A surface that mixes positive charge, small nonpolar side chains and an exposed strand edge poses a threefold chemical problem: a binder must accommodate the charges, cover the hydrocarbon and supply partners for the backbone. The target here, the protein component of ribonuclease P from Micrococcales, presented such a surface to a nanobody. All structures and changes in binding were predicted by computer, and none was measured in the laboratory.

Target sequence: MVVVQMRTHSMTDPGPTRVGFVVSKAVGDAVTRNRVKRILRHAVAARLSQIGEGQDIVIRALPSASHGVSTTGSRRLRAEVDTLLDRVCESSPSRPSPLVSR

Starting nanobody: QVQLQESGGGLVQAGGSLRLSCAASGTIASDNLRGWYRQAPGKEREFVATIFSDRDPTYADSVKGRFTISRDNAKNTVYLQMNSLKPEDTAVYYCAVLDDDPEHPNISRLYWGQGTQVTVSS

Backbone model:
């Protein structure tokens, strides 16, 4: 239902991390798009501490994200965002976890 | 530009309470997210609580029932009421804002405060 992409700023651009939420008209009407965007914002907000400084991150809703406005669909959408954020943050050199080696 | 200043940290005995404040300067879009995060010595910064506008608070499991996030839009301030404090709550507490860019409506900017120290003694 979503794509997550992250890119580190150039060393000469130390500005704040930027978070883009791309929810096109293909997802639905304005009410549906605003609800999808709100769900994505909450999912990202819970994980802001994993996103370092100087990052550009884009969360793009695919047309199937329109199913995320239901109770079941919103749980699936949040879970997908969580998984994708873990993957993009795992590409950074970090300390290994006790259960998983990196 | 948004600047955040935390206050209300300090030394408190276990079982005690503190109220943190985070005042924002500058213009913030009305539909933004604000949150509290903490970093204990030797650990990564972790999520504590977030609030969207003036509703939908979300809490880390470790603080549910003890901590309450709230906001006062007229003062442009977010609060964290911390009750039943434990030594494990000892950390630097940071507030954050995810603020929409008025020139780029699909882009939000992440701002962090400088942090306030909370120390809970046993």
């Amino acid at each position: 239902m979503v794509v997550v992409q992250m890119r580190t700023h150039s060393m000469t651009d130390p500005g704040p991390t930027r978070v883009g939420f791309v929810v096109s008209k293909a997802v639905g009407d304005a009410v549906t798009r605003n609800r999808v965007k709100r769900i994505l914002r909450h999912a990202v907000a819970a994980r802001l501490s994993q996103i370092g400084e100087g990052q550009d991150i884009v969360i793009r809703a695919l047309p199937s994200a329109s199913h995320g406005v239901s109770t079941t669909g919103s749980r699936r959408l949040r879970a997908e965002v969580d998984t994708l954020l873990d993957r993009v943050c795992e590409s950074s050199p970090s300390r290994p976890s006790p259960l998983v080696s990196r | 530009q948004v600047q955040l200043q935390e206050s209300g940290g300090g030394l408190v005995q276990a079982g005690g309470s503190l109220r943190l404040s985070c005042a924002a300067s500058g213009t913030i879009a009305s539909d933004n997210l604000r949150g509290w995060y903490r970093q204990a010595p030797g650990k990564e910064r972790e999520f504590v609580a977030t609030i969207f506008s003036d509703r939908d608070p979300t809490y880390a499991d470790s603080v549910k029932g003890r901590f309450t996030i709230s906001r006062d839009n007229a003062k442009n301030t977010v609060y964290l009421q911390m009750n039943s404090l434990k030594p494990e709550d000892t950390a630097v507490y940071y507030c954050a804002v995810l603020d929409d860019d008025p020139e780029h409506p699909n882009i939000s900017r992440l701002y962090w405060g400088q942090g306030t120290q909370v120390t809970v003694s046993s």

Residues were numbered sequentially along each chain, not by an antibody convention. In the starting model, the binder's CDR3 loop paired its backbone with target Thr17, Val19 and Phe21. CDR1, CDR2 and the framework met a helical stretch running from target Arg38 to Ser49. Each design was made from the best so far, called the baseline, and compared with it. All substitutions were in the binder.

The p.Arg34Met variant, modelled in complex with the target, was seemingly no different as a binder. Neither the charged arginine nor the nonpolar methionine at this CDR1 position made a lasting contact with the target, which probably explained the indifference. The starting sequence remained the baseline.

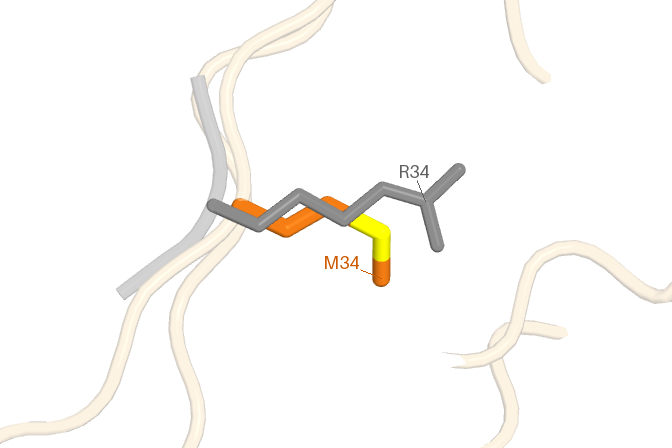
The p.Arg34Met site, with no target residue near enough to draw; close-ups show old side chains in gray, new ones in orange and target residues in blue. The close-ups each come from a single predicted structure, whose polar contacts are dashed; the text counts only contacts that most of the models share.

When the binder took on p.Thr58Gln, its engagement with the target was predicted to be enhanced. Thr58 in CDR2 had made no persistent contact. The longer glutamine lay against target His42 and hydrogen-bonded to its backbone, its side chain and target Arg78. An amide can both donate and accept hydrogen bonds, and the extra reach apparently brought that ability within range of the helix. This design became the baseline.

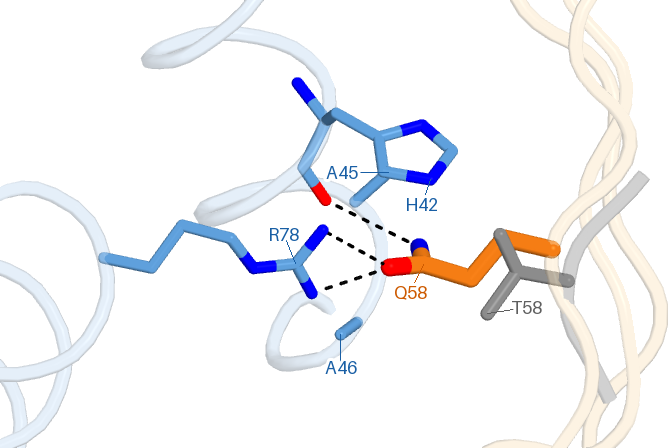
The p.Thr58Gln substitution beside target His42, Ala45, Ala46 and Arg78.

With p.Arg109Tyr, predicted binding came out weaker than for the baseline. In CDR3, Arg109 had rested against target Pro16. The tyrosine covered both Pro16 and Arg18, while binder Leu98 gained contact with target Phe21. These added contacts did not explain the decline, and the substitution was set aside.

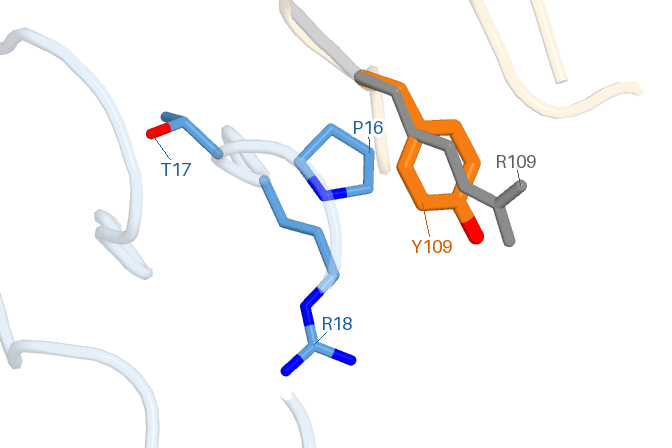
The p.Arg109Tyr substitution beside target Pro16, Thr17 and Arg18.

The variant combining p.Phe52Trp, p.Gln58His and p.Tyr111Phe was seemingly a weaker binder in the model. In CDR2, Trp52 kept the phenylalanine's contact with target Arg41 and added a hydrogen bond to His42. His58 still bonded to the His42 side chain, but no longer to its backbone or to Arg78. Phe111 in CDR3 met target Pro16 as the tyrosine had, and binder Thr50 lost target Ala45. The loss of the glutamine's bonds was a plausible cause, though not an isolated one, and the baseline stood.

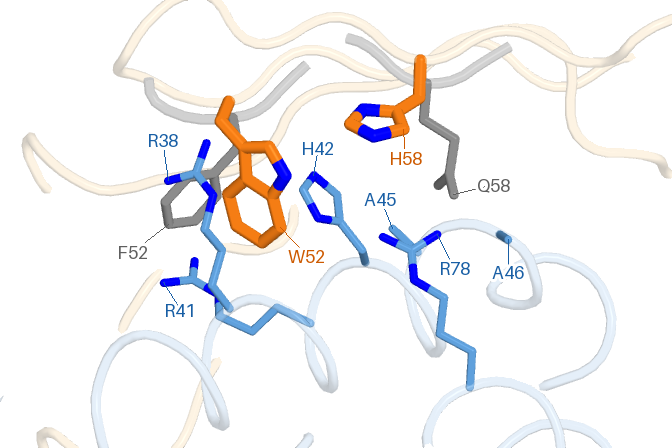
The p.Phe52Trp and p.Gln58His substitutions near target Arg38, Arg41, His42 and Arg78.

When CDR3 took on p.Asp100Gln, p.Ile107Ser and p.Ser108Thr, engagement was expected to be preserved. Asp100, which formed a salt bridge with target Arg41 in the starting model, only grazed it in the baseline, and Gln100 had no regular partner. Ser107 gave up the isoleucine's close fit against target Arg18. Thr108 retained the backbone pairing with target Val19 and added a side-chain hydrogen bond to that backbone. Gains and losses may have cancelled, and none of these substitutions was kept.

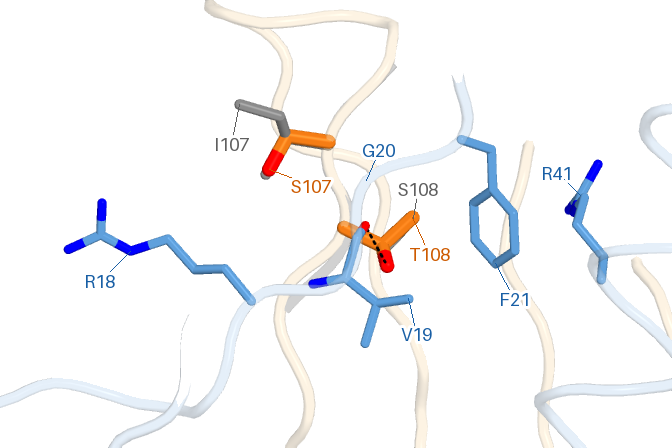
The p.Ile107Ser and p.Ser108Thr substitutions along target Arg18, Val19, Gly20 and Phe21.

With p.Arg34Met, p.Asp100Thr and p.Arg109Tyr together, computed binding came out stronger than for the baseline. Met34 stayed clear of the target, and Thr100, like the aspartate, only brushed target Arg41. Tyr109 again spread over target Pro16 and Arg18, and binder Leu98 again reached target Phe21. Since methionine alone had been neutral and tyrosine alone unfavorable, the gain suggested a role for Thr100 or for the combination. All three were carried into the new baseline.

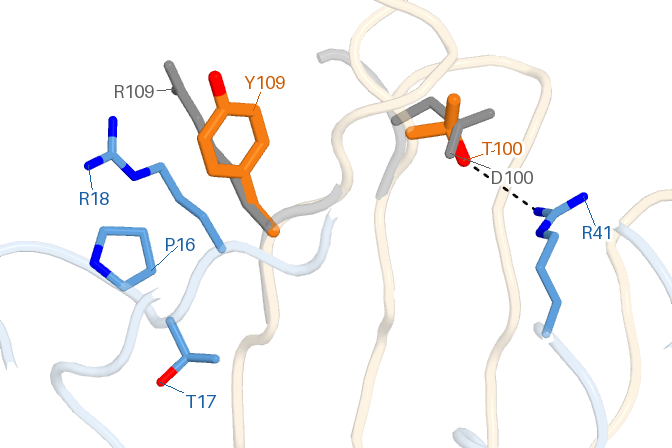
The p.Arg109Tyr and p.Asp100Thr substitutions with target Pro16, Thr17, Arg18 and Arg41.

Modelled with the target, the p.His104Asn variant appeared to bind about as well as the baseline. Although this position lay in CDR3, neither the imidazole ring nor the smaller amide engaged the target consistently. His104 was retained.

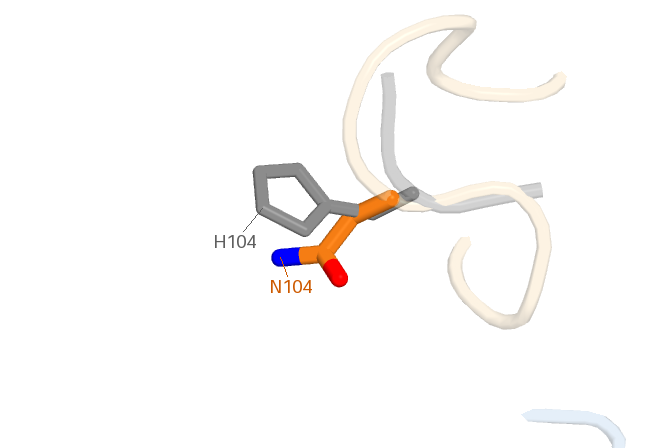
The p.His104Asn site, with no target residue close enough to be drawn.

On introduction of p.Pro57Ile into CDR2, predicted engagement was likewise preserved. The proline had stood apart from the target, and the isoleucine only skimmed target His42. Binder Phe52 and Asp54 lost their contacts with target Arg38, and binder Leu98 lost target Phe21, without an evident net cost. The baseline did not change.

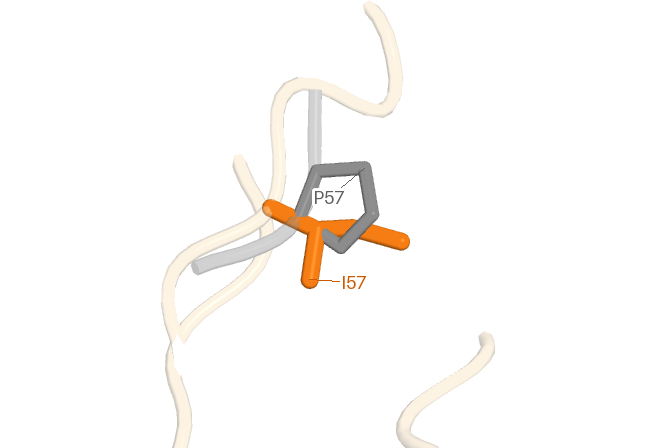
The p.Pro57Ile site, shown without any target residue in range.

With p.Leu98Tyr, modelled binding came out far weaker than for the baseline. This CDR3 leucine had fitted against target Val19 and Phe21, whereas the tyrosine kept only Val19. Elsewhere, binder Thr50, Asp56 and Tyr111 lost their contacts with target Ala45, His42 and Pro16, respectively. A larger, rigid ring with a polar tip probably suited this nonpolar patch poorly and disturbed the surrounding fit. Leu98 was kept.

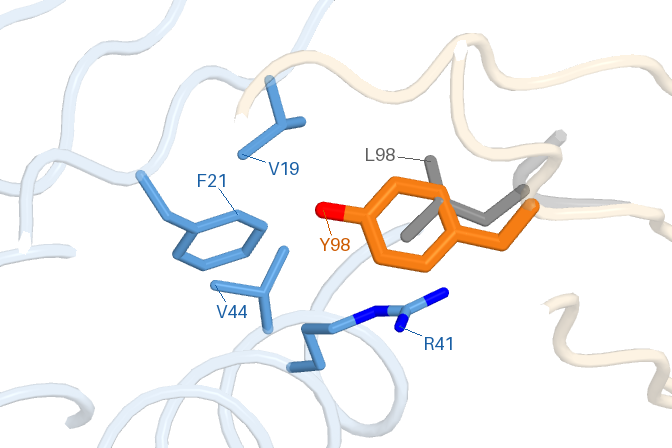
The p.Leu98Tyr substitution among target Val19, Phe21, Arg41 and Val44.

The p.Leu98Asp variant was seemingly a far weaker binder in the modelled complex. The aspartate formed a salt bridge with target Arg41 but abandoned Val19 and Phe21, and the binder shifted on the target. Binder Tyr37 gained contact with target Ala45, while Asp56 lost its bond to target His42 and Asn106 its side-chain contact with Phe21. A new ion pair apparently could not replace well-fitted hydrocarbon, and the baseline stood.

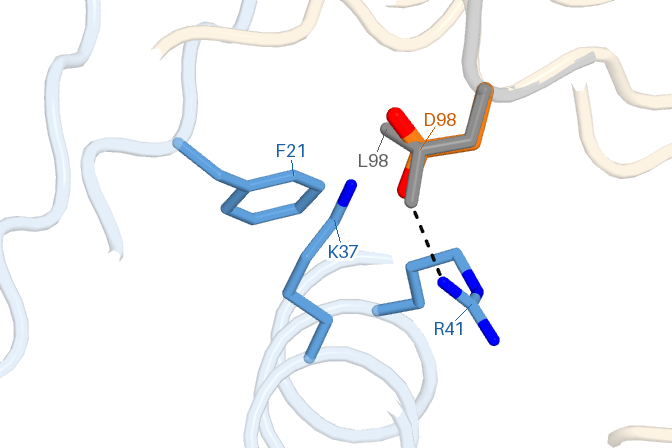
The p.Leu98Asp substitution near target Phe21, Lys37 and Arg41, with the old binder laid onto the new pose.

When the binder took on p.Leu33Tyr, p.Phe52Tyr and p.Asp54Glu, its engagement was predicted to be severely impaired. Leu33 in CDR1 had covered target Ala45, and the tyrosine extended to Arg41 and hydrogen-bonded to His42. In CDR2, Tyr52 lost the phenylalanine's hold on target Arg38, Arg41 and His42, and Glu54 lost the aspartate's salt bridge to Arg38. Contacts with target Phe21 and Lys37 also disappeared, despite gains around Leu48. The ring at position 33 may have crowded out its neighbor, but the substitutions were not tested separately. None was kept.

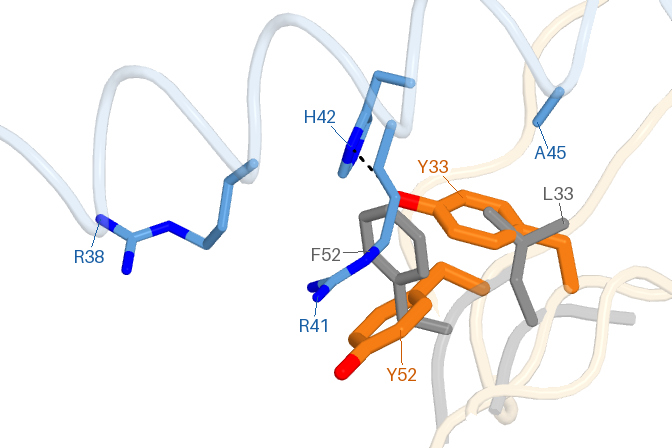
The p.Leu33Tyr and p.Phe52Tyr substitutions facing target Arg38, Arg41, His42 and Ala45.

With p.Leu33Phe, p.Asn106Leu and p.Leu110Gln, predicted binding fell far below that of the baseline. Phe33 also spread onto target Arg41 and His42, while the unchanged binder Phe52 lost both and Asp54 lost its salt bridge. This pattern supported the idea that the two rings competed for space. In CDR3, Leu106 kept the backbone pairing with target Phe21 but not the asparagine's side-chain contact. Gln110 preserved the leucine's contacts with target Thr17 and Leu48 and added a hydrogen bond to the Gly52 backbone. The design was discarded.

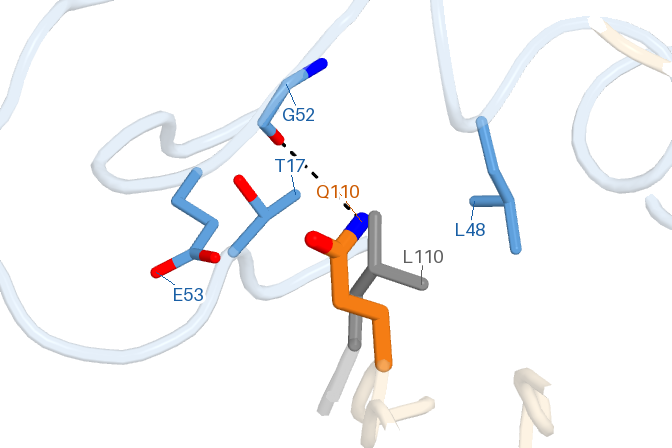
The p.Leu110Gln substitution near target Thr17, Leu48, Gly52 and Glu53.

In complex with the target, the modelled p.Asn32Asp variant appeared to be a weaker binder. Both side chains at this CDR1 position made only glancing contact with target Arg41, and binder Asp31 gained a backbone hydrogen bond to it. The contacts left the decline unexplained, but adding negative charge near an arginine had not been enough to help. Asn32 stayed.

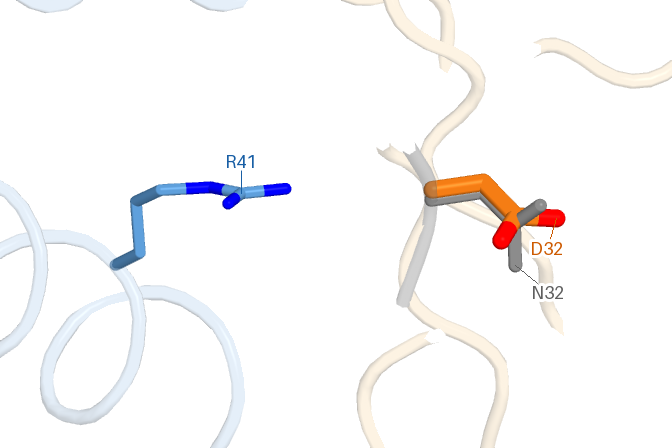
The p.Asn32Asp substitution beside target Arg41.

When p.Ile28Leu, p.Pro57Ile and p.His104Asn were combined, engagement was expected to be preserved. These positions, one in each CDR, had no stable partner on the target before or after. Binder Phe52, Leu98 and Pro105 lost contacts with target Arg38, Phe21 and Lys37, respectively, at no apparent net cost. The baseline was retained.

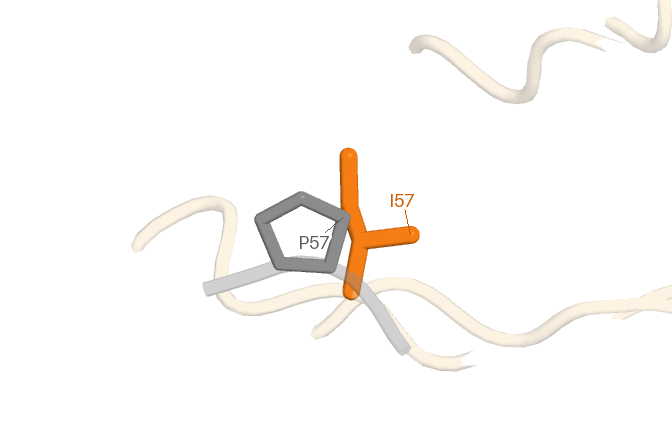
The p.Pro57Ile site in the combined design, with no target residue near enough to show.

With the reversion p.Thr100Asp, computed binding came out weaker than for the baseline. This isolated the contribution of Thr100, which was favored in this background and was kept. Both residues merely grazed target Arg41, so the contacts offered no explanation. One possibility was that a carboxylate without a firm partner paid a price for shedding water.

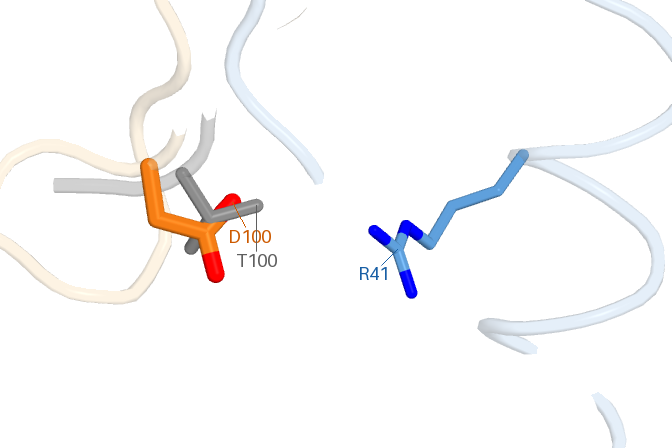
The p.Thr100Asp substitution beside target Arg41.

The variant carrying p.Asp31Glu, p.Leu110Tyr and p.Tyr111Phe was, by prediction, a far weaker binder. In CDR1, the longer glutamate lost the aspartate's salt bridge to target Arg41. Tyr110 kept the backbone pairing with target Thr17 and the contact with Leu48, but its side chain moved from Thr17 to Val19 and Val44. Phe111 still met target Pro16. Binder Leu98 traded Val19 for Arg41, Thr50 lost target Ala45, and Gln58 lost its bond to the His42 backbone. Either the broken ion pair or crowding by Tyr110 could have contributed, and the baseline stood.

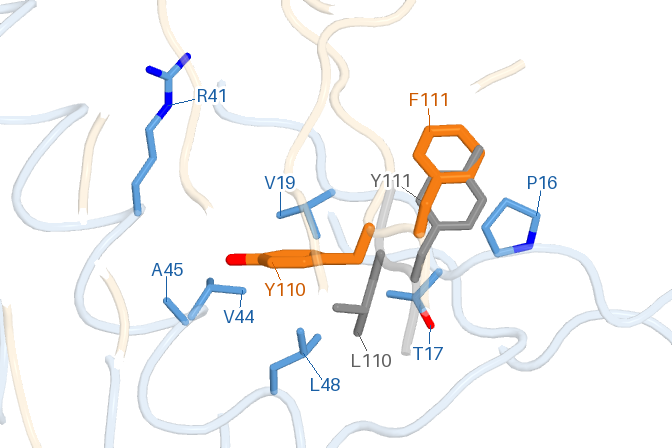
The p.Leu110Tyr and p.Tyr111Phe substitutions near target Pro16, Thr17, Val19, Val44 and Leu48.

The best design overall therefore carried p.Arg34Met, p.Thr58Gln, p.Asp100Thr and p.Arg109Tyr. Its interface was modelled with confidence, and it was predicted to bind far better than the starting nanobody.

Final sequence: QVQLQESGGGLVQAGGSLRLSCAASGTIASDNLMGWYRQAPGKEREFVATIFSDRDPQYADSVKGRFTISRDNAKNTVYLQMNSLKPEDTAVYYCAVLDTDPEHPNISYLYWGQGTQVTVSS

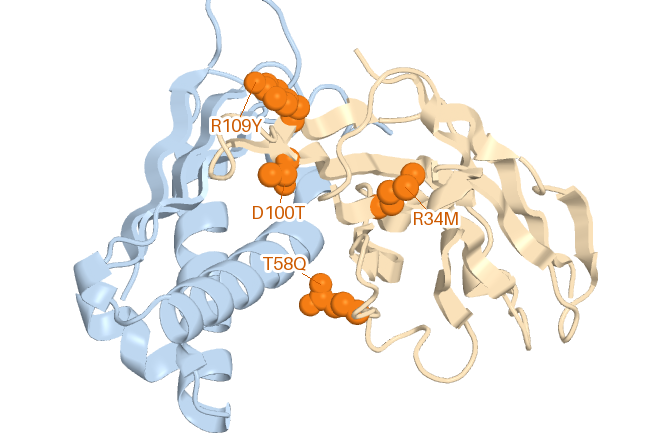
The whole final complex, with the target in pale blue, the binder in pale orange and the side chains that differ from the start as orange spheres.

The predictions favored a binder whose positions 106, 108 and 110 paired their backbones with target Phe21, Val19 and Thr17, with a medium-sized aliphatic residue, Leu98, against Val19 and Phe21. Along the helix, they favored an amide with enough reach, Gln58, at target His42. The best design also kept leucine at 33 over target Ala45, phenylalanine at 52 against Arg38, Arg41 and His42, and aspartates at 31, 54 and 56 paired with those arginines. Framework Tyr37 and Trp112 joined Leu110 in covering target Leu48. Neutral threonine was preferred to aspartate at 100, and Tyr109 was part of an improvement only in combination.

The predictions argued against tyrosine or aspartate at 98, and against acids at 32 or 100, where they found no firm partner. Larger rings at 33, 52 or 110 and longer acids at 31 or 54 also appeared unpromising, although they were tested only alongside other substitutions. Overall, the models favored close-fitting nonpolar side chains and precisely placed polar ones over added bulk or charge.